# Substitutions in a nanobody against DOPA 4,5-dioxygenase

The starting design is a 124-residue nanobody that sits mostly on loops of its target, a DOPA 4,5-dioxygenase from Saprolegniaceae. All structures and binding effects here are computed rather than measured, and may be mistaken.

Target sequence: MAYREWHFHTYFHAENPEELAKVTALRNALVANLESKDRRFVAVPLHHFVGNKTTEPQVRAKPTHGLNLVPVGPHPIGSFETWAPVEHFAEVYSWFVANRNGLSVFIHPLTREEIRDHTERAAWMGTPLVLDVSSLATQLAEPASQYPFFHLGYASE

Starting design: EVQLVESGGGVVQPGGSLRLSCAASGFTLQKGDMYWYRQAAGIERELIASIMPSGWIGYVDSVKGRFTISRDNSENTMYLQMNSLRAEDTGLYYCTAWVTERVDDGIATRKMYWGQGTLVTVSS

Predicted starting complex, target first:
């Protein structure tokens, strides 16, 4: 089984001003990477793009904000999601090692098996959190590429 | 078919209260990831409150202490009690859900559903 797309979830306590400042700077640095002429890698933070054109990511849901300031899905506190295709996984991973600034980061592959992806196939940078997997699926219909416009990951040639 | 229908919006003076309702059909509300969003004119939608199947609840700082999210599983309805309303709370309020749906034997899909919104106007 080839894992071709990954999520990095970055966690913060939204009520803690220091953590909110850290995560805001971190996400802004990721967005700047995507918009830079000298882009080093492809990593797409949630709520960066809107629409379905070649320069706009397709998402499973229309994101409305750059940071989740409340629990969403399996995530118990503030978080944001970063998508990374396998072609850039090592660069994205190394970037988080260098830049996470003490925030916990949860890393999982994207497959049809959501529960397994978030449990036995996942990894943590920093302190792990307890996730709520009760709303996740045992098996999804398909793991369509999250951002097919990049032609990376599951949408690569 | 999954539907979310908001109600309870209206015009209210500053300091007043409103209770919004989100009636769900086509899925068991307790099993969905449920959210309230709001959208002021010219601004992107803002996630303001959440309630998870586990019972985890969250609020953004701007509404914490003034708004209360809850659900009534017997009526398959989520609520947002809004107290001490301010002019900046004016906007279109949406309920949303992430729902896991079975599409075949042992296979599910996840979809996000939105209501059509209910308008809250806080003005003198």
């Amino acid at each position: 089984m080839a894992y071709r797309e990954w999520h990095f979830h970055t966690y913060f306590h939204a009520e803690n001003p220091e953590e909110l400042a850290k995560v805001t700077a971190l996400r802004n640095a990721l967005v700047a990477n995507l918009e830079s002429k000298d882009r080093r890698f492809v990593a797409v933070p949630l709520h960066h793009f809107v629409g379905n054109k070649t320069t706009e990511p397709q998402v499973r849901a229309k994101p409305t904000h750059g940071l989740n300031l409340v629990p969403v899905g399996p995530h118990p506190i503030g978080s944001f999601e970063t998508w990374a295709p396998v072609e850039h996984f090592a660069e994205v991973y190394s970037w988080f090692v260098a830049n996470r600034n003490g925030l916990s980061v949860f890393i999982h592959p994207l497959t049809r098996e959501e529960i397994r992806d978030h449990t036995e196939r996942a990894a943590w940078m920093g302190t792990p959190l307890v996730l709520d997997v009760s709303s996740l699926a045992t098996q999804l219909a398909e793991p369509a590429s999250q951002y097919p416009f990049f032609h990376l990951g599951y949408a690569s040639e | 078919e999954v539907q979310l229908v908001e109600s309870g919006g209206g015009v209210v003076q500053p300091g007043g209260s409103l209770r919004l309702s989100c009636a769900a059909s086509g899925f068991t509300l307790q099993k969905g990831d449920m959210y309230w969003y709001r959208q002021a004119a010219g601004i992107e939608r803002e996630l303001i409150a959440s309630i998870m199947p586990s019972g985890w609840i969250g609020y953004v700082d701007s509404v914490k202490g003034r708004f209360t999210i809850s659900r009534d599983n017997s009526e398959n309805t989520m609520y947002l009690q809004m107290n001490s309303l301010r002019a900046e709370d004016t906007g279109l309020y949406y309920c949303t859900a992430w729902v896991t749906e079975r599409v075949d034997d042992g296979i599910a899909t996840r979809k996000m559903y939105w209501g059509q919104g209910t308008l809250v106007t806080v003005s003198s």

Numbering is sequential along each chain, not by an antibody scheme. The binder's Tyr35 (CDR1), Ser50 and Met52 (CDR2), and framework Leu47 and Val60 meet the target loop from Leu69 to Gly73. Binder Ser54 and Trp56 engage target Asp132, while binder Asp33 and Thr100 hydrogen-bond to target Ser135. In CDR3, Ala108 pairs with the target's backbone, and Arg110 forms a salt bridge with target Glu114.

## Y59D and A108V

Is the pair Y59D and A108V affinity-enhancing, affinity-reducing or affinity-neutral? It is predicted to be affinity-reducing, so the starting design remains the baseline, the best design so far.

Binder Tyr59 grazes target Val70, and binder Ala108 makes backbone hydrogen bonds with target Gln139 and Ala141. The variant cannot be placed reliably. A charge near a nonpolar residue or a branched side chain beside the backbone pairing could be responsible.

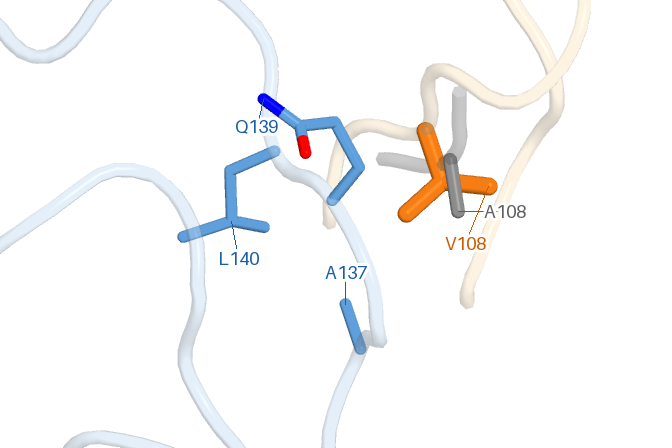
A108V beside target Ala137, Gln139 and Leu140, with the old side chain gray, the new one orange and the target blue. Each close-up shows one of several predicted models, with close polar atoms joined by dashes; only those that persist from model to model count as bonds in the text.

## S54P and A108S

If the binder carried S54P and A108S, would it bind more strongly? No, predicted binding would weaken greatly.

Proline removes the hydroxyl with which binder Ser54 bonds to target Asp132, and it constrains the CDR2 backbone. Serine adds polarity beside the CDR3 backbone pairing. No dependable pose emerges, and this step cannot separate the two effects.

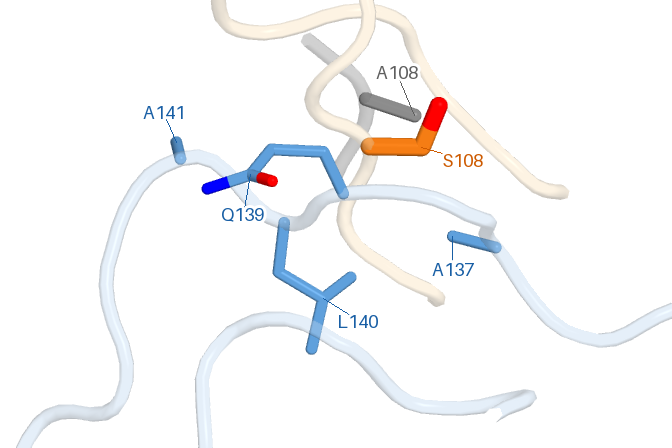
A108S overlaid on the baseline pose, near target Gln139, Leu140 and Ala141.

## P53I

Could you tell me whether P53I improves affinity? No, predicted affinity is about steady, and the baseline stays.

Binder Pro53 lightly touches target Asp132, Ser134 and Ser135. Isoleucine rests more fully against that last serine, but a hydrocarbon probably gains little from so small and polar a partner.

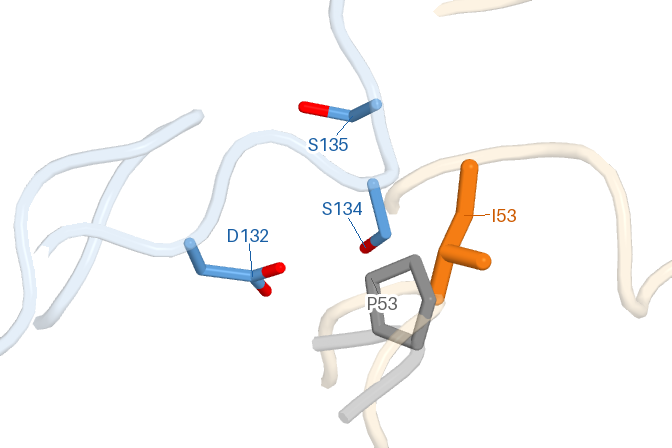
P53I near target Asp132, Ser134 and Ser135.

## G58S

Does G58S leave affinity intact? No, predicted affinity drops sharply.

Binder Gly58, in CDR2, only brushes target Val70 and Pro71, yet the serine variant has no reliable placement. Glycine may allow a close approach, or a backbone shape that other residues adopt poorly.

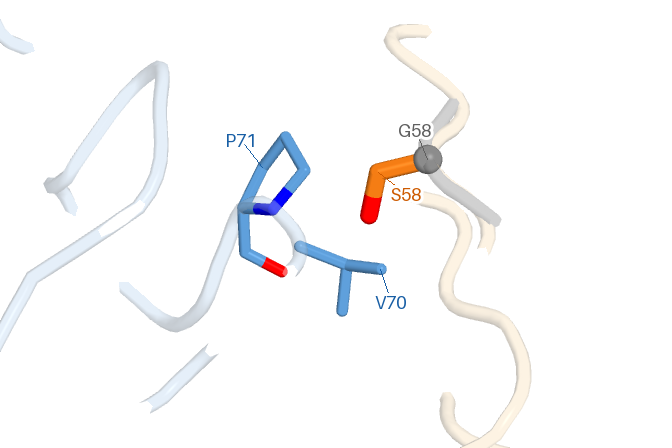
G58S overlaid on the baseline pose, beside target Val70 and Pro71.

## I57M and T100R

How would you categorise I57M with T100R? The pair is predicted to be strongly affinity-enhancing, and both substitutions enter the baseline.

Binder position 57 skims target Pro71 before and after. In CDR3, Thr100 hydrogen-bonds to the backbone of target Ser135, whereas Arg100 lies against target Leu136 and Ala137. Arginine's long aliphatic stem suits these nonpolar neighbours. That makes T100R the likelier contributor, although neither substitution is tested alone.

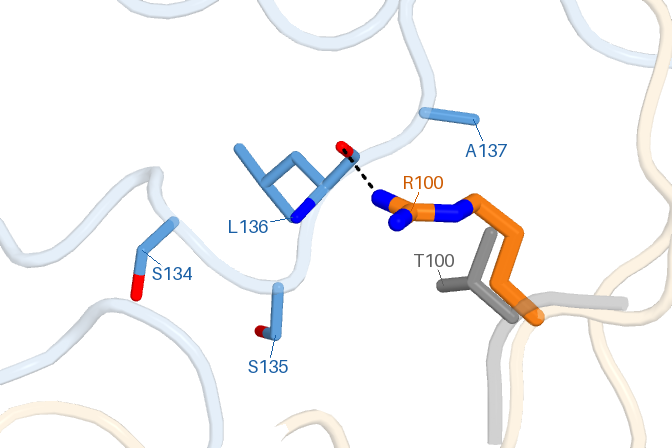
T100R beside target Ser135, Leu136 and Ala137.

## Y35S

Would binding get stronger with Y35S? No, it is predicted to weaken greatly.

Binder Tyr35 lies against target His47 and Val72 and hydrogen-bonds to the backbone of target Gly73. Serine keeps a hydroxyl but lacks the ring and its reach, which may be why the variant finds no trustworthy pose.

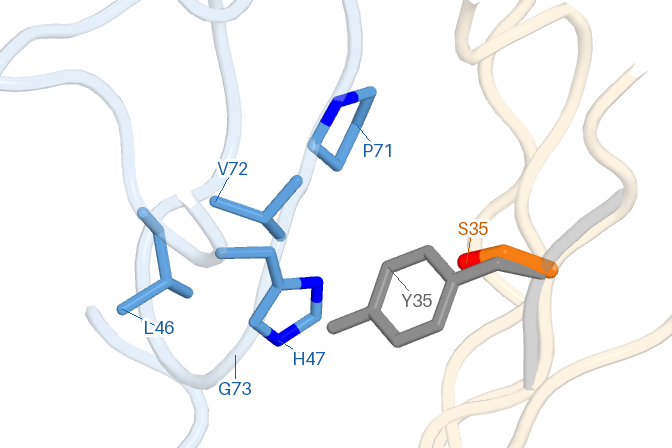
Y35S overlaid on the baseline pose, near target His47, Val72 and Gly73.

## G58N

Can you say whether G58N improves affinity? No, computed affinity falls steeply.

The light contact of binder Gly58 with target Val70 and Pro71 gives way to an uncertain placement. Asparagine tolerates some backbone shapes typical of glycine, so this result hints at a shortage of room.

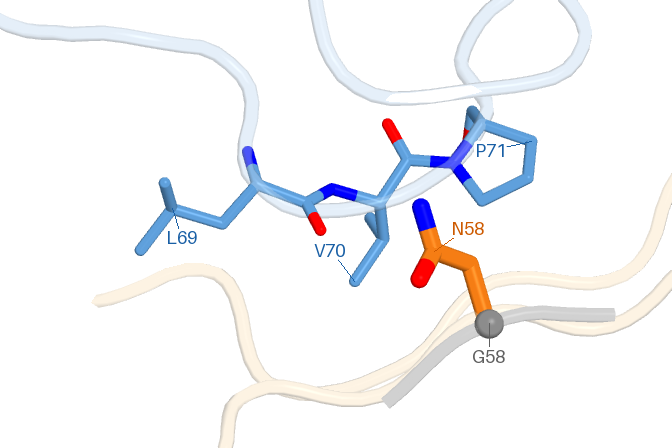
G58N overlaid on the baseline pose, beside target Leu69, Val70 and Pro71.

## G58I

Is affinity preserved with G58I? No, a large drop is predicted.

Isoleucine matches the nonpolar character of target Val70 and Pro71, but this variant cannot be positioned with confidence either. Polarity alone therefore seems not to explain the losses at binder position 58.

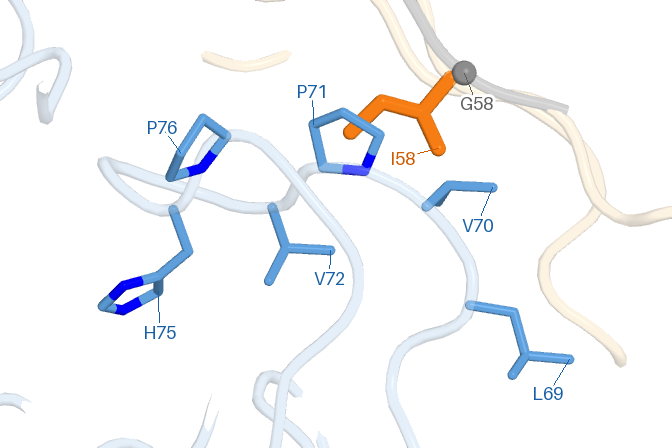
G58I overlaid on the baseline pose, near target Val70, Pro71, His75 and Pro76.

## R110N

Does R110N enhance affinity, reduce it or leave it unchanged? It greatly reduces predicted affinity.

In the baseline, binder Arg110 forms a salt bridge with target Glu114 and leans on target Leu140. Asparagine is neutral and shorter, so it probably fills neither role. The variant's binding arrangement is unresolved.

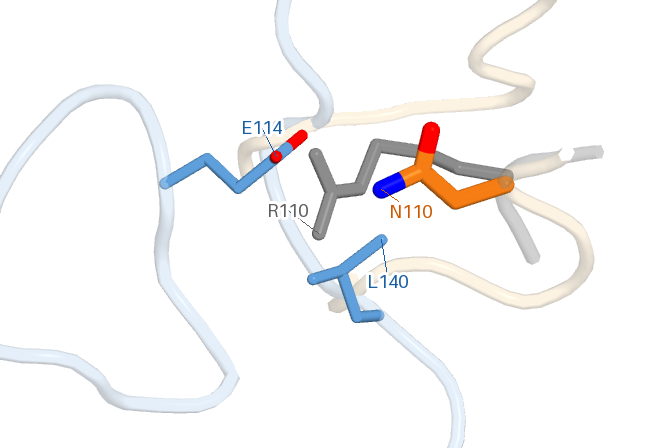
R110N overlaid on the baseline pose, with target Glu114 and Leu140.

## G58Y and Y59W

If the binder carried G58Y and Y59W, would binding strengthen? No, modelled binding would be far weaker.

Both original residues make glancing contact with target Val70, and enlarging them yields no credible pose. The other steps at binder position 58 suggest that losing glycine could suffice, leaving the effect of tryptophan unknown.

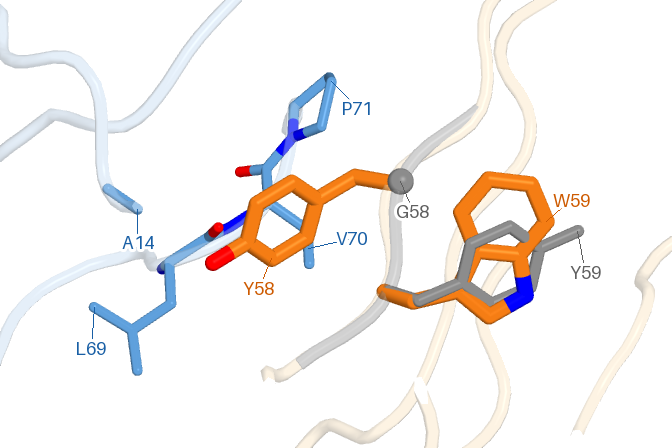
G58Y and Y59W overlaid on the baseline pose, near target Ala14, Leu69, Val70 and Pro71.

## G58A

Would you tell me whether G58A improves affinity? No, predicted affinity drops a long way.

Alanine adds only a methyl group beside target Val70 and Pro71, and even that leaves the pose in doubt. Whether the cause is space or backbone shape, binder position 58 appears to need glycine.

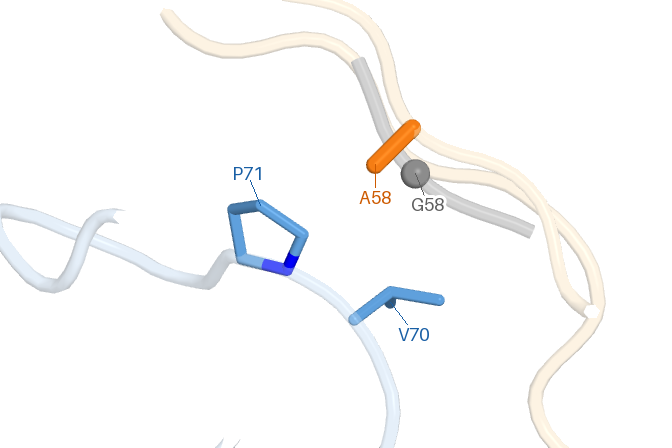
G58A beside target Val70 and Pro71.

## S50R and R110Y

Do S50R and R110Y leave affinity intact? No, computed affinity falls heavily.

Binder Ser50 hydrogen-bonds to the backbone of target Pro71, where arginine may be too large. Tyrosine at binder position 110 cannot form the salt bridge with target Glu114. With no reliable structure for the pair, either or both could be responsible.

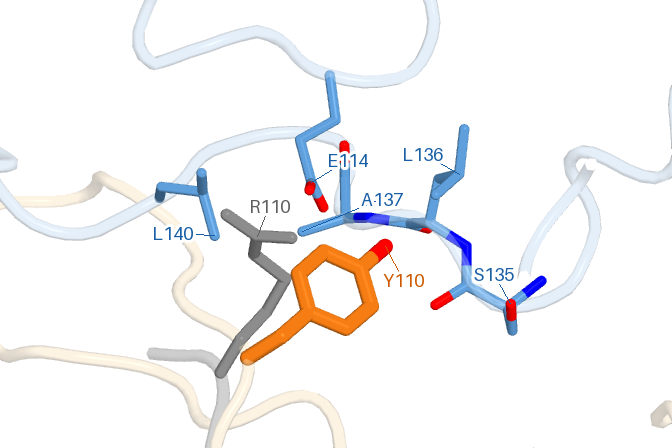
R110Y overlaid on the baseline pose, near target Glu114, Leu136 and Leu140.

## Y35T and S54T

Which category fits Y35T with S54T: enhancing, reducing or neutral? The prediction is strongly affinity-reducing.

Threonine could in principle keep the hydrogen bonding of binder Ser54 to target Asp132, but it lacks the ring that binder Tyr35 sets against target His47 and Val72. The pose is uncertain. The Y35S result points to the missing ring without clearing S54T.

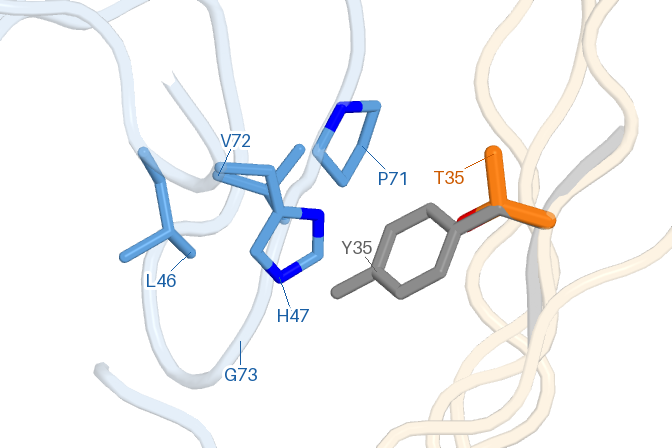
Y35T overlaid on the baseline pose, near target His47, Val72 and Gly73.

## M52L

Would the binder hold on more strongly with M52L? Yes, predicted binding strengthens, and Leu52 joins the baseline.

Binder Met52 rests on target Val72 and Gly73, while leucine settles against target Pro71 and Val72. Its branched, less flexible side chain may fit this nonpolar stretch more snugly.

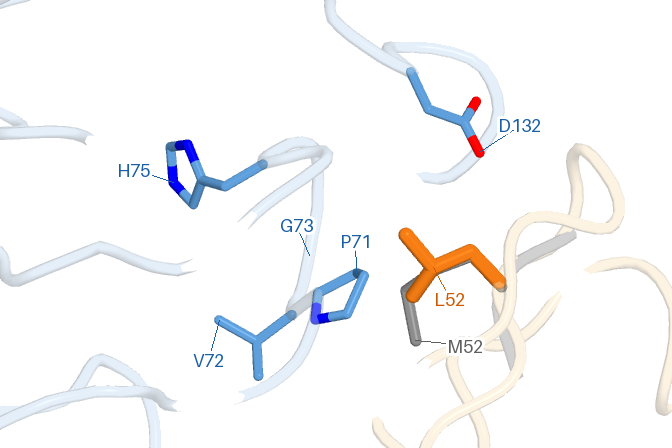
M52L beside target Pro71, Val72 and Gly73.

## W98Q

Can you tell me whether W98Q improves affinity? Yes, predicted affinity improves, and Gln98 is carried forward.

Binder Trp98, in CDR3, lies against target His47, whereas glutamine has no persistent target contact. Binder Tyr37 also loses its contact with target Phe49, as does binder Trp56 with target Val130. These losses do not explain the gain.

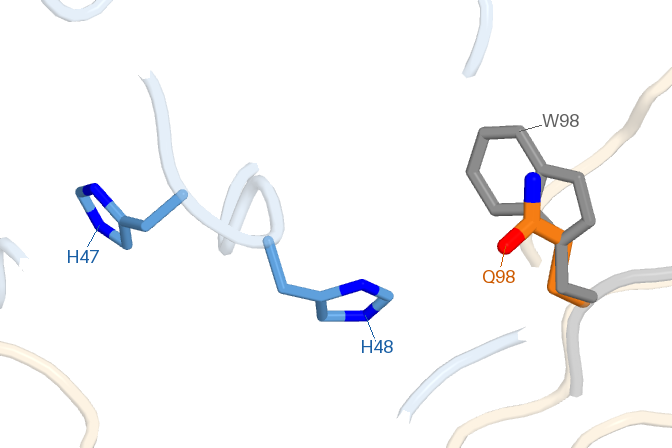
W98Q near target His47 and His48.

## L52V

Does affinity stay intact with L52V? No, predicted affinity drops, so leucine stays.

Binder Leu52 sits against target Pro71, but valine only grazes target Gly73 and Asp132, suggesting that it is too short. A salt bridge appears between binder Glu44 and target Lys62, apparently without making up the difference.

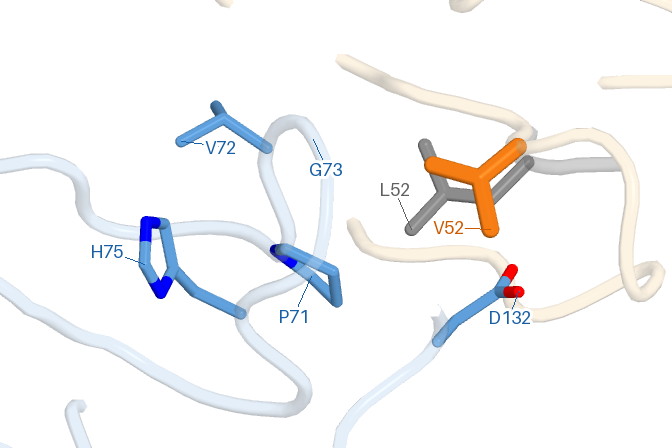
L52V near target Pro71, Gly73 and Asp132.

## M112F

How should M112F be categorised? It is predicted to be roughly affinity-neutral, and the baseline is unchanged.

Binder Met112 has faint contact with target His48 and Thr54, and phenylalanine makes no lasting contact. This CDR3 position seems to contribute little with either residue.

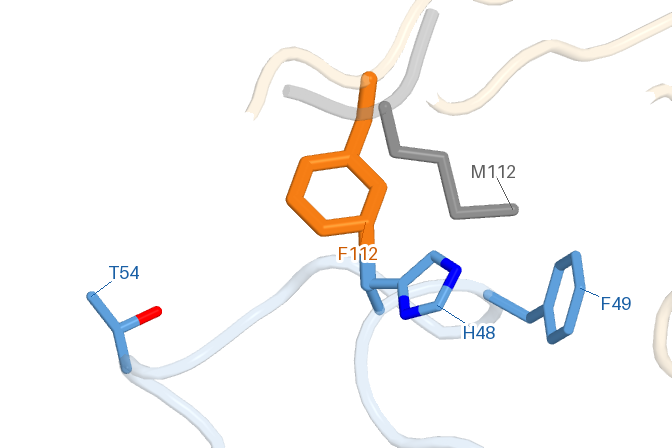
M112F near target His48, Phe49 and Thr54.

## Y35Q and A108L

If the binder carried Y35Q and A108L, would binding get stronger? No, it is expected to be far weaker.

Glutamine can hydrogen-bond, but lacks the ring that binder Tyr35 lays on target Val72. Leucine might crowd the backbone pairing with target Gln139 and Ala141. No convincing pose results, and the share of each substitution is unknown.

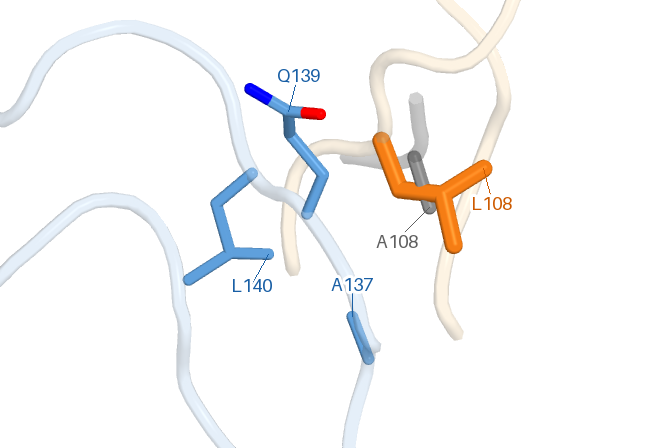
A108L beside target Ala137, Gln139 and Leu140.

## What this target wants

The best design overall carries M52L, I57M, W98Q and T100R. It is predicted to bind far better than the start, and its interface is modelled with confidence.

Final design: EVQLVESGGGVVQPGGSLRLSCAASGFTLQKGDMYWYRQAAGIERELIASILPSGWMGYVDSVKGRFTISRDNSENTMYLQMNSLRAEDTGLYYCTAQVRERVDDGIATRKMYWGQGTLVTVSS

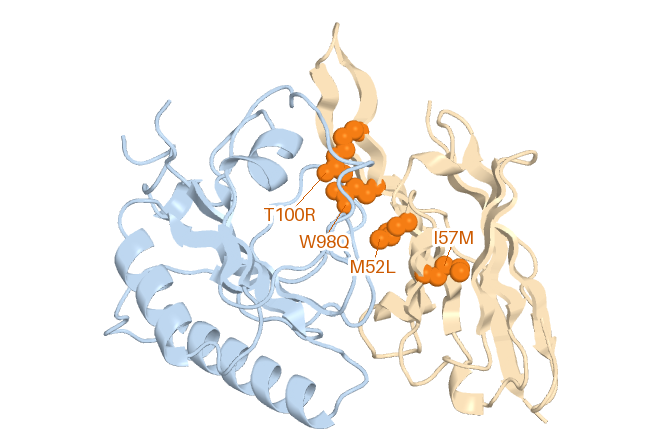
The final complex, with the target pale blue, the binder pale orange and the side chains that differ from the start as orange spheres.

Along the target loop from Leu69 to Gly73, the predictions favor a close nonpolar fit with hydrogen bonds to the backbone. On the binder, that means tyrosine at 35, glycine at 58, and leucine rather than methionine or valine at 52, supported by Leu47, Ser50 and Val60.

Along target Asp132 to Ala141, they favor long, positive side chains at binder positions 100 and 110. In the final model both arginines form salt bridges with target Glu114, the first also lying along target Ser135 to Ala137 and the second against target Leu140. Binder Asp33, Ser54 and the Ala108 backbone add hydrogen bonds and Trp56 adds packing, though none of these is varied alone. Glutamine is favored over tryptophan at binder position 98, for reasons the contacts do not reveal.

The predictions argue against adding a side chain at binder position 58, removing the ring at 35, shortening 52 to valine or giving up the arginine at 110. Light contact alone is a poor guide to what can change: binder positions 53 and 112 tolerate the substitutions tried, while Gly58 tolerates none.